A binder for this site on an HD domain protein from unclassified Caudoviricetes faced a mixed chemical problem: covering exposed methionine and phenylalanine side chains while accommodating the acidic residues beside them.

Target sequence: MDQVLKAQMVAQFYHGDQKHGGYPYEYHLEMVVKKVEDLYPESPKLKLLQQVAWLHDVVEDTDIDPQFLLEEFGAEVTNAVMVVSKIEGEDLYDYYDRVATNKLAFKVKVADTLSNLEQSCKESMTKRIFKYTNQIQELYGRK

Starting minibinder, 65 residues: QESLLQAVLREAYAIVDGGGDDDAFRAFIARFLENSDYSELSEEQVDFLFKLIRRRRRRRRRRRR

A model of the two together, with the target as the first chain:
Amino acid sequence: MDQVLKAQMVAQFYHGDQKHGGYPYEYHLEMVVKKVEDLYPESPKLKLLQQVAWLHDVVEDTDIDPQFLLEEFGAEVTNAVMVVSKIEGEDLYDYYDRVATNKLAFKVKVADTLSNLEQSCKESMTKRIFKYTNQIQELYGRK
Amino acid sequence: QESLLQAVLREAYAIVDGGGDDDAFRAFIARFLENSDYSELSEEQVDFLFKLIRRRRRRRRRRRR
């Protein structure tokens, strides 16, 4: 089975009826995957980036067993997903420092942040625009 | 628009959330295929869907105890 399709199936199943801004969560994930493709079209790891993009919130938001991720996607994808997953109560700047240690996680987090910024601009959500503008600055400061 | 795979994944989630088993999912798939001239799901996709259902059911039982 195509591994990017497998990642999509896992993410969509585990997120279930979760919403993002009133839309099904898979809509947001699709936008992040498209952003990964737009930002990194020549990456030799593009298929891994697409897998991490689909999966980047499943550990943070669902009851998925990380061992299942390791079995189905291997260590490189699973490690990136674990790195990009924020730990409850974690200091935000410590989180950004950790994300910067993994190239797949960093690139996906940039794509996620830019996707959210674009959506926030389309919806004129001023507080969210400031949030994601600050977040992208903090990420690129650690590049 | 929602694809066939997306619709099946949403129903699989609902079956697990409602405490359904493999037989409930098989009944869903059978009804769905009966109402379609085409099989748009591969055998591999169906097998993986069953794996997802069984894996999540074991996880949820442990967390509820």
């Amino acid at each position: 089975m195509d591994q990017v399709l497998k990642a999509q199936m896992v993410a969509q199943f585990y997120h279930g009826d979760q919403k993002h801004g009133g839309y099904p969560y898979e809509y947001h994930l699709e936008m992040v995957v498209k952003k990964v493709e737009d930002l990194y079209p020549e990456s030799p790891k593009l298929k891994l980036l697409q897998q991490v993009a689909w999966l980047h919130d499943v550990v943070e938001d669902t009851d998925i067993d990380p061992q299942f991720l390791l079995e189905e996607f291997g260590a490189e994808v699973t490690n990136a997903v674990m790195v990009v997953s924020k730990i409850e109560g974690e200091d935000l700047y410590d989180y950004y420092d950790r994300v910067a240690t993994n190239k797949l996680a960093f690139k996906v987090k940039v794509a996620d942040t830019l996707s959210n910024l674009e959506q926030s601009c389309k919806e004129s959500m001023t507080k969210r625009i400031f949030k994601y503008t600050n977040q992208i600055q903090e990420l690129y400061g650690r590049k | 628009q929602e694809s066939l795979l997306q619709a099946v994944l949403r129903e699989a989630y609902a079956i697990v959330d409602g405490g359904g088993d493999d037989d409930a999912f098989r009944a869903f798939i059978a009804r769905f295929l009966e109402n379609s001239d085409y099989s748009e799901l591969s055998e591999e996709q169906v097998d993986f869907l069953f794996k997802l259902i069984r894996r999540r059911r074991r996880r949820r039982r442990r967390r509820r105890r």

The binder's first and third helices met a hydrophobic patch formed by target Met9, Phe13 and Phe68, bordered by target Asp63, Asp65, Glu71 and Glu72. All structures and binding effects described here were computed, not observed. Each variant was built on, and compared with, the best design so far, called the template.

## Variant 1: Ile53Val

Binder Ile53, in the third helix, rested against target Phe13. Ile53Val came out ahead in the prediction and became the template. Valine kept that contact with one carbon fewer. It may have fitted more easily, though the contacts offered no clear explanation.

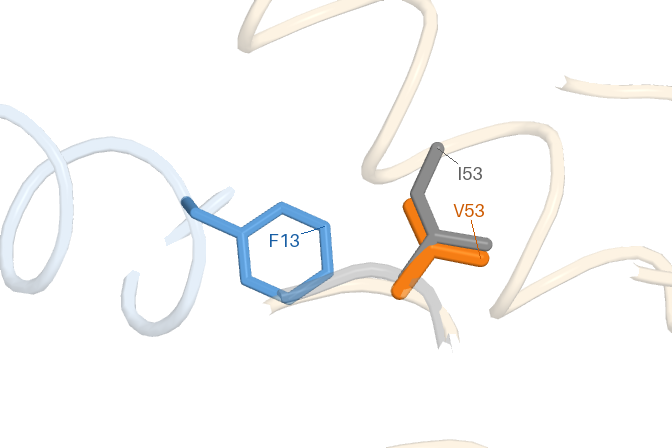
Ile53Val beside target Phe13, with the old side chain gray, the new one orange and target residues blue. These views use one predicted model apiece and draw its polar contacts as dashes; the text counts only contacts that most of the models share.

## Variant 2: Ala12Val

Ala12, in the binder's first helix, also touched target Phe13. The prediction put Ala12Val far behind, and it was dropped. Valine still reached the ring, but binder Val53 and Arg56 lost contacts with that residue, suggesting that the branched side chain crowded a tight spot.

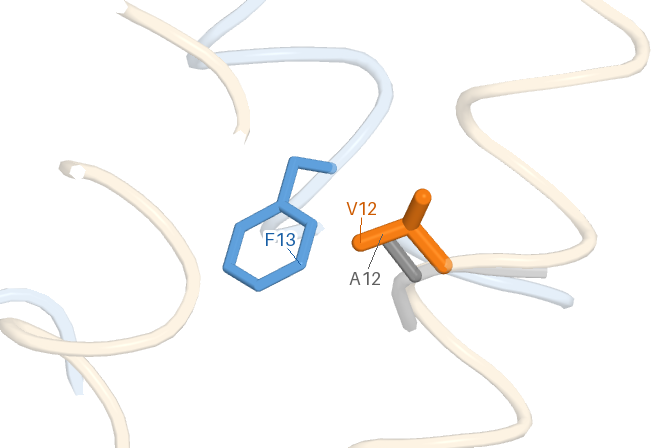
Ala12Val beside target Phe13.

## Variant 3: Arg59Tyr

In the third helix, Arg59 hydrogen-bonded to the backbone of target Asp63, touched target Ile64 and formed a salt bridge with target Asp65. Arg59Tyr came out ahead in the prediction and was carried forward. Tyrosine simply lay against target Asp65, so broad ring packing may have served this loop better than another charge.

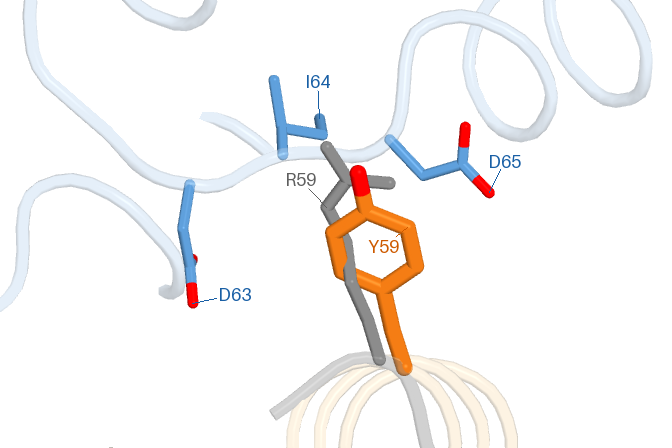
Arg59Tyr with target Asp63, Ile64 and Asp65.

## Variant 4: Phe48Ile

Phe48, in the third helix, spanned target Met1, Lys6, Met9, Val10, Phe68 and Glu72. Phe48Ile fell behind in the prediction and was set aside. Isoleucine picked up target Leu5 but lost Val10, Phe68 and Glu72, probably lacking the ring's reach across both target helices.

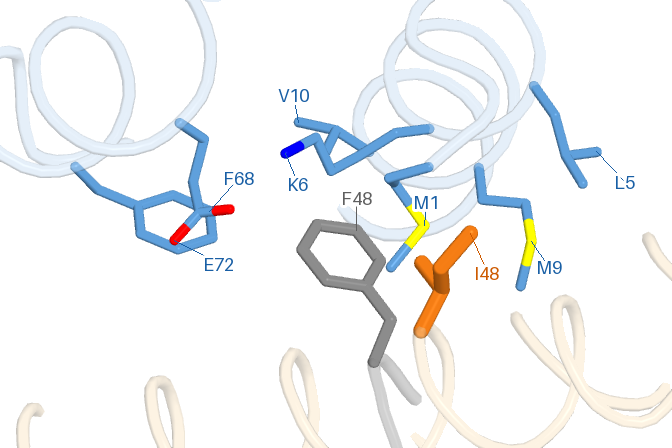
Phe48Ile among target Met1, Leu5, Lys6, Met9, Val10, Phe68 and Glu72.

## Variant 5: Arg10Val

The first helix's Arg10 had no persistent target contact in the template. Arg10Val came out far behind in the prediction and was discarded. Valine only grazed target Gly16, while binder Tyr13 lost its packing against target Asp17. The cost may have been indirect and dependent on neighboring residues.

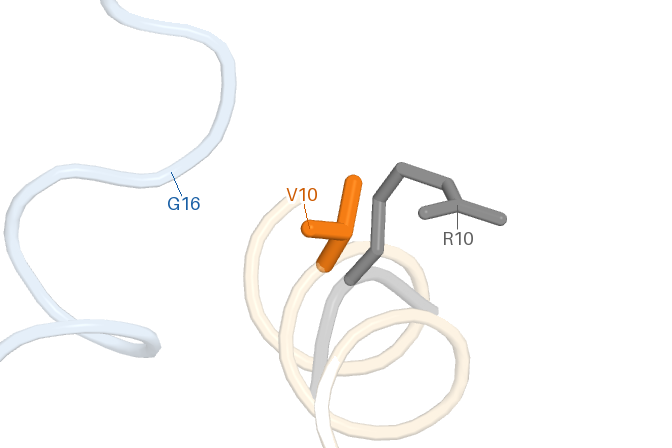
Arg10Val near target Gly16.

## Variant 6: Leu9Asn and Arg10Val

This variant combined Leu9Asn with Arg10Val in the first helix, where Leu9 lay against target Met9 and Gln12 and Arg10 had no stable partner. The pair finished far behind in the prediction, leaving the template unchanged. Asparagine only brushed target Phe13, valine made no lasting contact, and binder Tyr13 and Val16 lost their packing against that ring. The helix seemed less well seated.

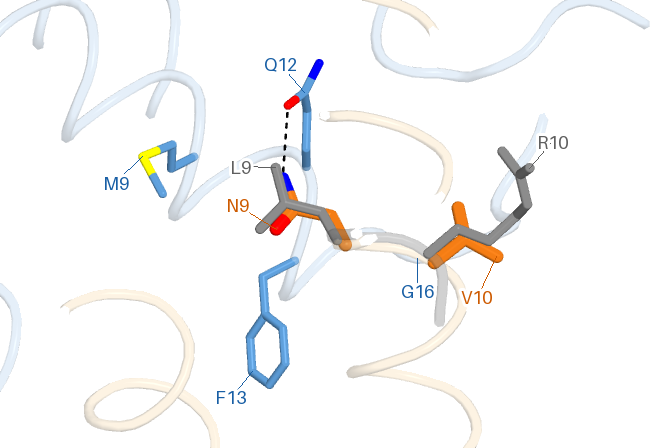
Leu9Asn and Arg10Val with target Met9, Gln12, Phe13 and Gly16.

## Variant 7: Tyr13His

Binder Tyr13 touched target Phe13, Gly16 and Asp17, hydrogen-bonding to the last. Tyr13His came out behind in the prediction and was not kept. Histidine retained the first two contacts and bonded to the backbone of target Phe13. That apparently did not offset losing target Asp17 and binder Arg56's own bond to the same backbone.

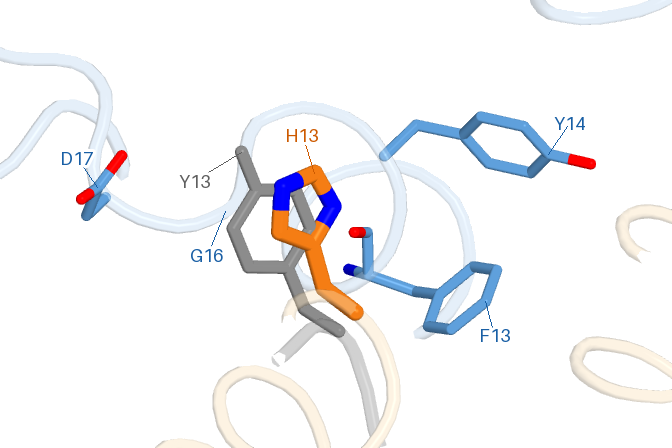
Tyr13His with target Phe13, Tyr14, Gly16 and Asp17.

## Variant 8: Glu44Ile and Arg56Lys

Glu44Ile and Arg56Lys both altered the third helix. Glu44 bonded to the backbone of target Met1, while Arg56 bonded to those of target Phe13 and Tyr14 and paired with target Asp63. The prediction placed this variant behind, so the template stayed. Packing and that salt bridge survived, but the backbone bonds vanished, as did binder Arg60's bridge to target Asp63. Either replacement could have been responsible.

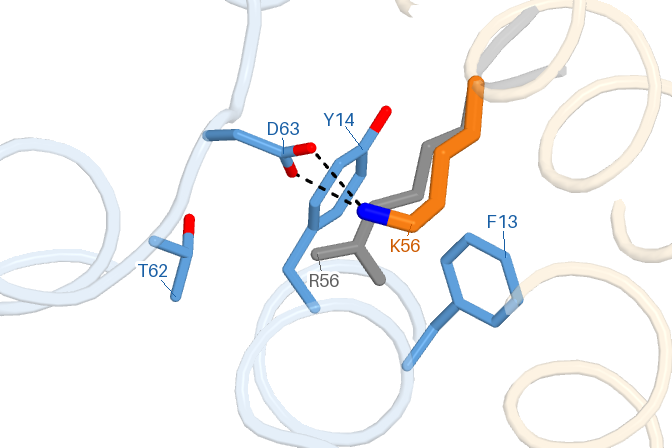
Arg56Lys with target Phe13, Tyr14, Thr62 and Asp63.

## Variant 9: Arg10Val and Tyr13Arg

Arg10Val was joined by Tyr13Arg, replacing the unpartnered arginine and the tyrosine that touched target Phe13, Gly16 and Asp17. The variant came out about level in the prediction, and the template was retained. Valine now covered target Gly16 and Asp17, while Arg13 bonded to the backbones of target Phe13 and Tyr14. Since Arg10Val alone had fared much worse, the new arginine appeared to compensate.

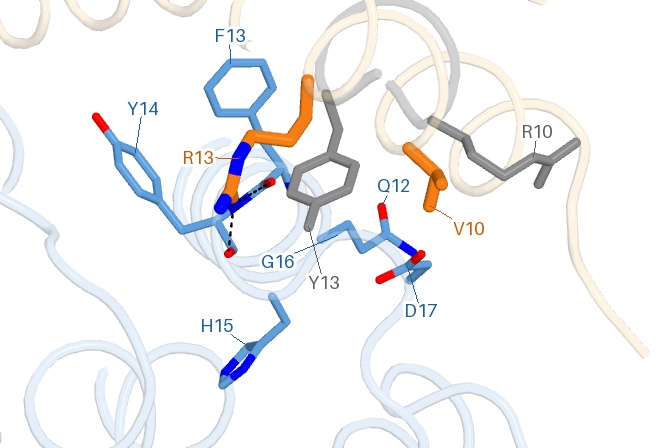
Arg10Val and Tyr13Arg along target Gln12 through Asp17.

## Variant 10: Leu9Asn

Leu9Asn by itself replaced the leucine lying against target Met9 and Gln12. It landed far behind in the prediction and was not adopted. Asparagine touched target Phe13 and bonded to its backbone, but binder Arg56 lost its bond there and binder Leu52 left target Met9. In this setting, the polar gain apparently did not repay the lost packing.

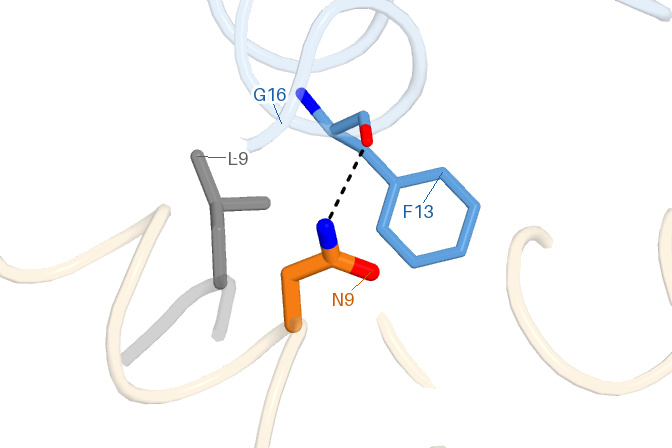
Leu9Asn near target Phe13 and Gly16, with the old binder laid onto the new pose.

## Variant 11: Arg60Tyr

Arg60, late in the third helix, formed a salt bridge with target Asp63. With Arg60Tyr, the design came out far behind in the prediction and was dropped. Tyrosine found no lasting partner. Unlike at position 59, the ring seemed to offer nothing in exchange for the charge.

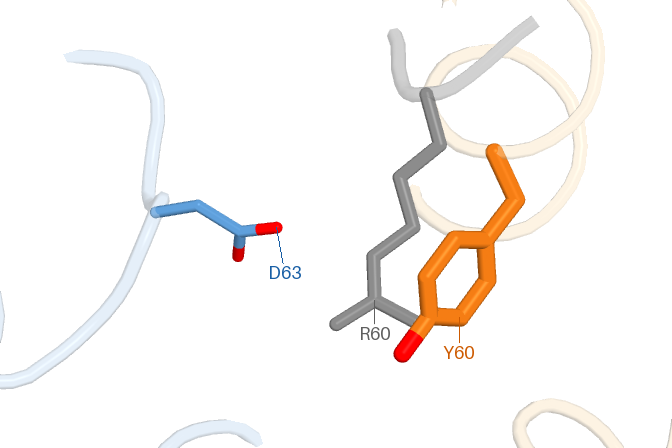
Arg60Tyr near target Asp63.

## Variant 12: Leu52Ile

Leu52, in the third helix, sat among target Met9, Val10, Phe13 and Phe68. Leu52Ile trailed far behind in the prediction and was discarded. Isoleucine touched the same residues, yet binder Phe48 lost target Phe68. Branching closer to the backbone may have disturbed the surrounding fit.

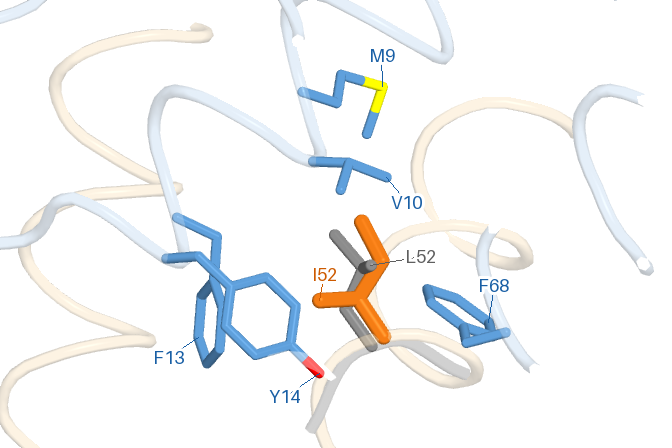
Leu52Ile among target Met9, Val10, Phe13, Tyr14 and Phe68.

## Variant 13: Leu9Asn and Tyr13Arg

Leu9Asn and Tyr13Arg together replaced the leucine on target Met9 and Gln12 and the tyrosine on target Phe13, Gly16 and Asp17. This pair came out ahead in the prediction and became the template.

Asn9 bonded to the backbone of target Met9 and touched target Gln12 and Phe13. Arg13 bonded to the backbones of target Phe13 and Tyr14, where carbonyls at a helix end can welcome a positive hydrogen-bond donor. Binder Leu5 and Leu49 also gained hydrophobic contacts. Asparagine had fared badly beside tyrosine, so its value apparently depended on the arginine a helical turn away.

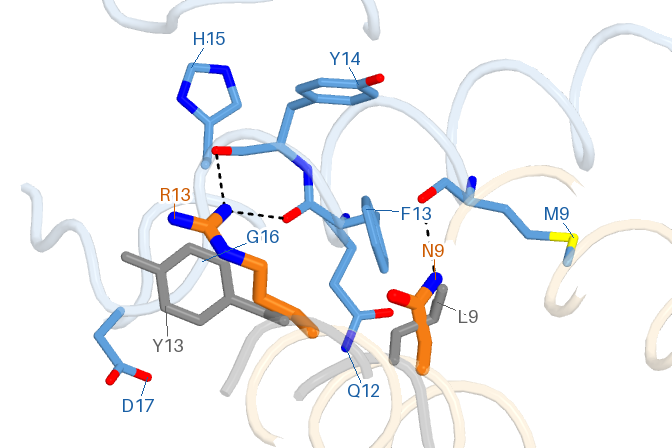
Leu9Asn and Tyr13Arg with target Met9 and Gln12 through Asp17.

## Variant 14: Lys51Phe

In the third helix, Lys51 lay against target Phe68 and paired with target Glu72. The prediction left Lys51Phe far behind, and lysine stayed. Phenylalanine kept the packing but lost the salt bridge, suggesting that this position needed both a hydrocarbon stem and a charged tip.

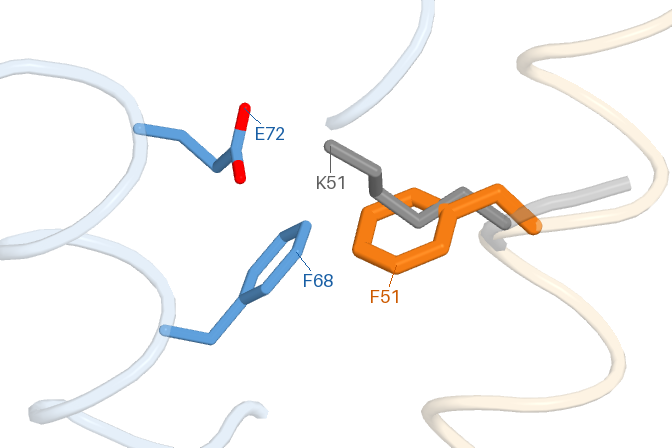
Lys51Phe with target Phe68 and Glu72.

## Variant 15: Asn9Gln

Binder Asn9 bonded to the backbone of target Met9 and touched target Gln12 and Phe13. Asn9Gln came out far behind in the prediction and was set aside. Glutamine kept these contacts, but binder Leu5, Gln6 and Arg13 each lost one. The extra methylene probably nudged the first helix out of place.

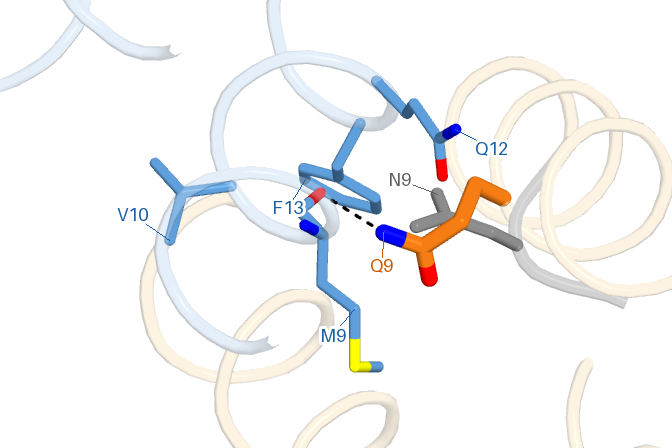
Asn9Gln with target Met9, Val10, Gln12 and Phe13.

## Variant 16: Leu52His

Binder Leu52 now lay between target Phe13 and Phe68. Leu52His fell far behind in the prediction and was not kept. No reliable bound arrangement emerged, so its contacts could not be read. A polar ring plausibly suited this hydrophobic center poorly.

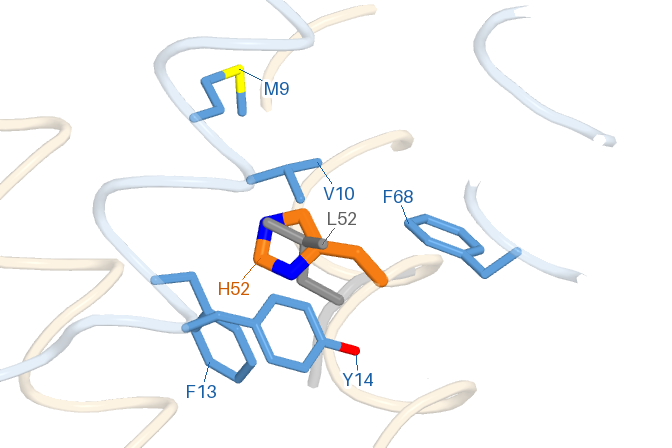
Leu52His with target Met9, Val10, Phe13, Tyr14 and Phe68.

## Variant 17: Gln6Ala and Arg64Ala

Gln6Ala and Arg64Ala altered opposite ends of the binder. Gln6 touched target Gln12 and bonded to it through its own backbone, while Arg64 had no regular partner. Together they came out far behind in the prediction, and the template stood. Ala6 kept the packing without the bond, and Ala64 remained unpartnered. The first helix may have shifted, but neither replacement could be singled out.

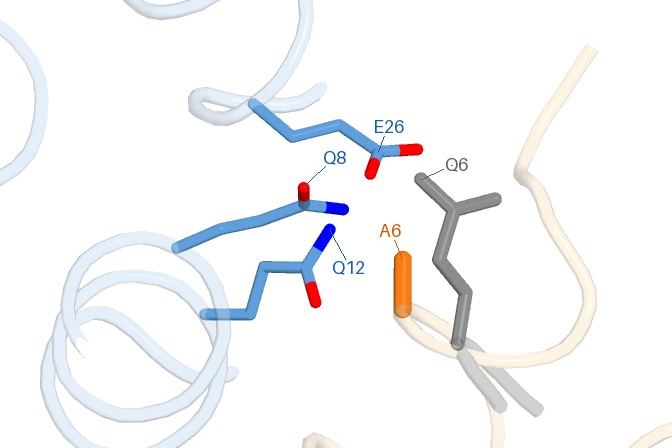
Gln6Ala with target Gln8, Gln12 and Glu26.

## Variant 18: Arg13Val

Binder Arg13 bonded to the backbones of target Phe13 and Tyr14 and touched target Gly16. In the prediction, Arg13Val ended far behind, so arginine remained. Valine only rested against target Phe13. Short and unable to donate side-chain hydrogen bonds, it probably left the helix poorly anchored.

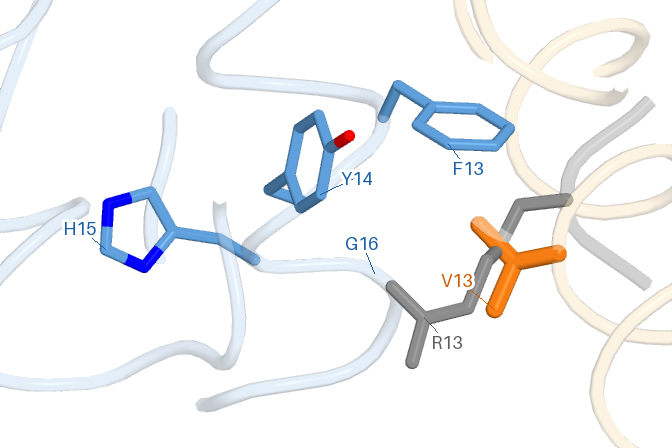
Arg13Val with target Phe13, Tyr14, His15 and Gly16.

## Variant 19: Arg55Lys

Arg55, in the third helix, lay against target Phe68 and bridged target Asp65 and Glu71. Arg55Lys came out far behind in the prediction and was dropped. Lysine kept target Phe68 and Glu71 but lost Asp65, suggesting that arginine's broad guanidinium group was needed to engage both acids.

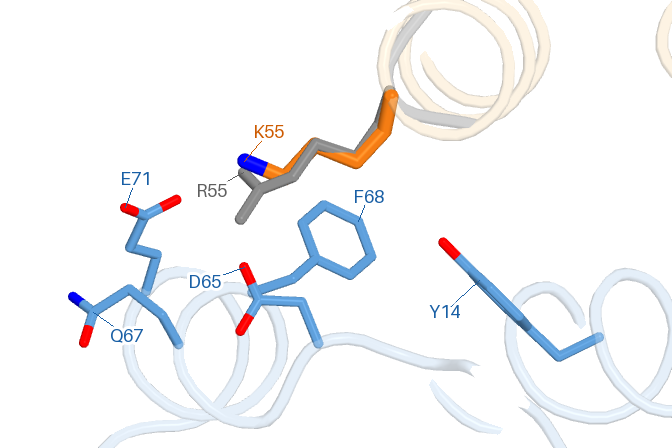
Arg55Lys with target Tyr14, Asp65, Gln67, Phe68 and Glu71.

## What the predictions favored

The best design overall was variant 13, carrying Leu9Asn, Tyr13Arg, Ile53Val and Arg59Tyr. It came out far ahead of the start in the prediction, with a confidently modelled interface.

Final sequence: QESLLQAVNREARAIVDGGGDDDAFRAFIARFLENSDYSELSEEQVDFLFKLVRRRRRYRRRRRR

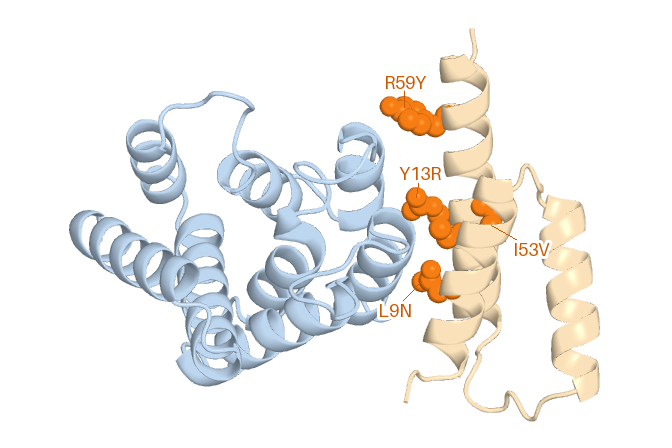
The final complex, with the target pale blue, the binder pale orange and side chains differing from the start as orange spheres.

Over the target's hydrophobic patch, the predictions favored closely fitted binder side chains: a broad ring at 48, leucine at 52, small alanine at 12 and valine over isoleucine at 53. In the first helix, they favored Asn9 together with Arg13, both bonding to the target's backbone.

Along the acidic rim, they favored binder Lys51 facing target Glu72, Arg55 spanning target Asp65 and Glu71, and Arg56 and Arg60 near target Asp63, although Arg56 was never replaced alone. Position 59 did better with tyrosine.

The predictions argued against added bulk at 12, isoleucine or histidine at 52, glutamine at 9 and aromatic rings at 51 or 60. They also disfavored Asn9 or Val10 without Arg13, and lysine at 55, where keeping the charge was not enough.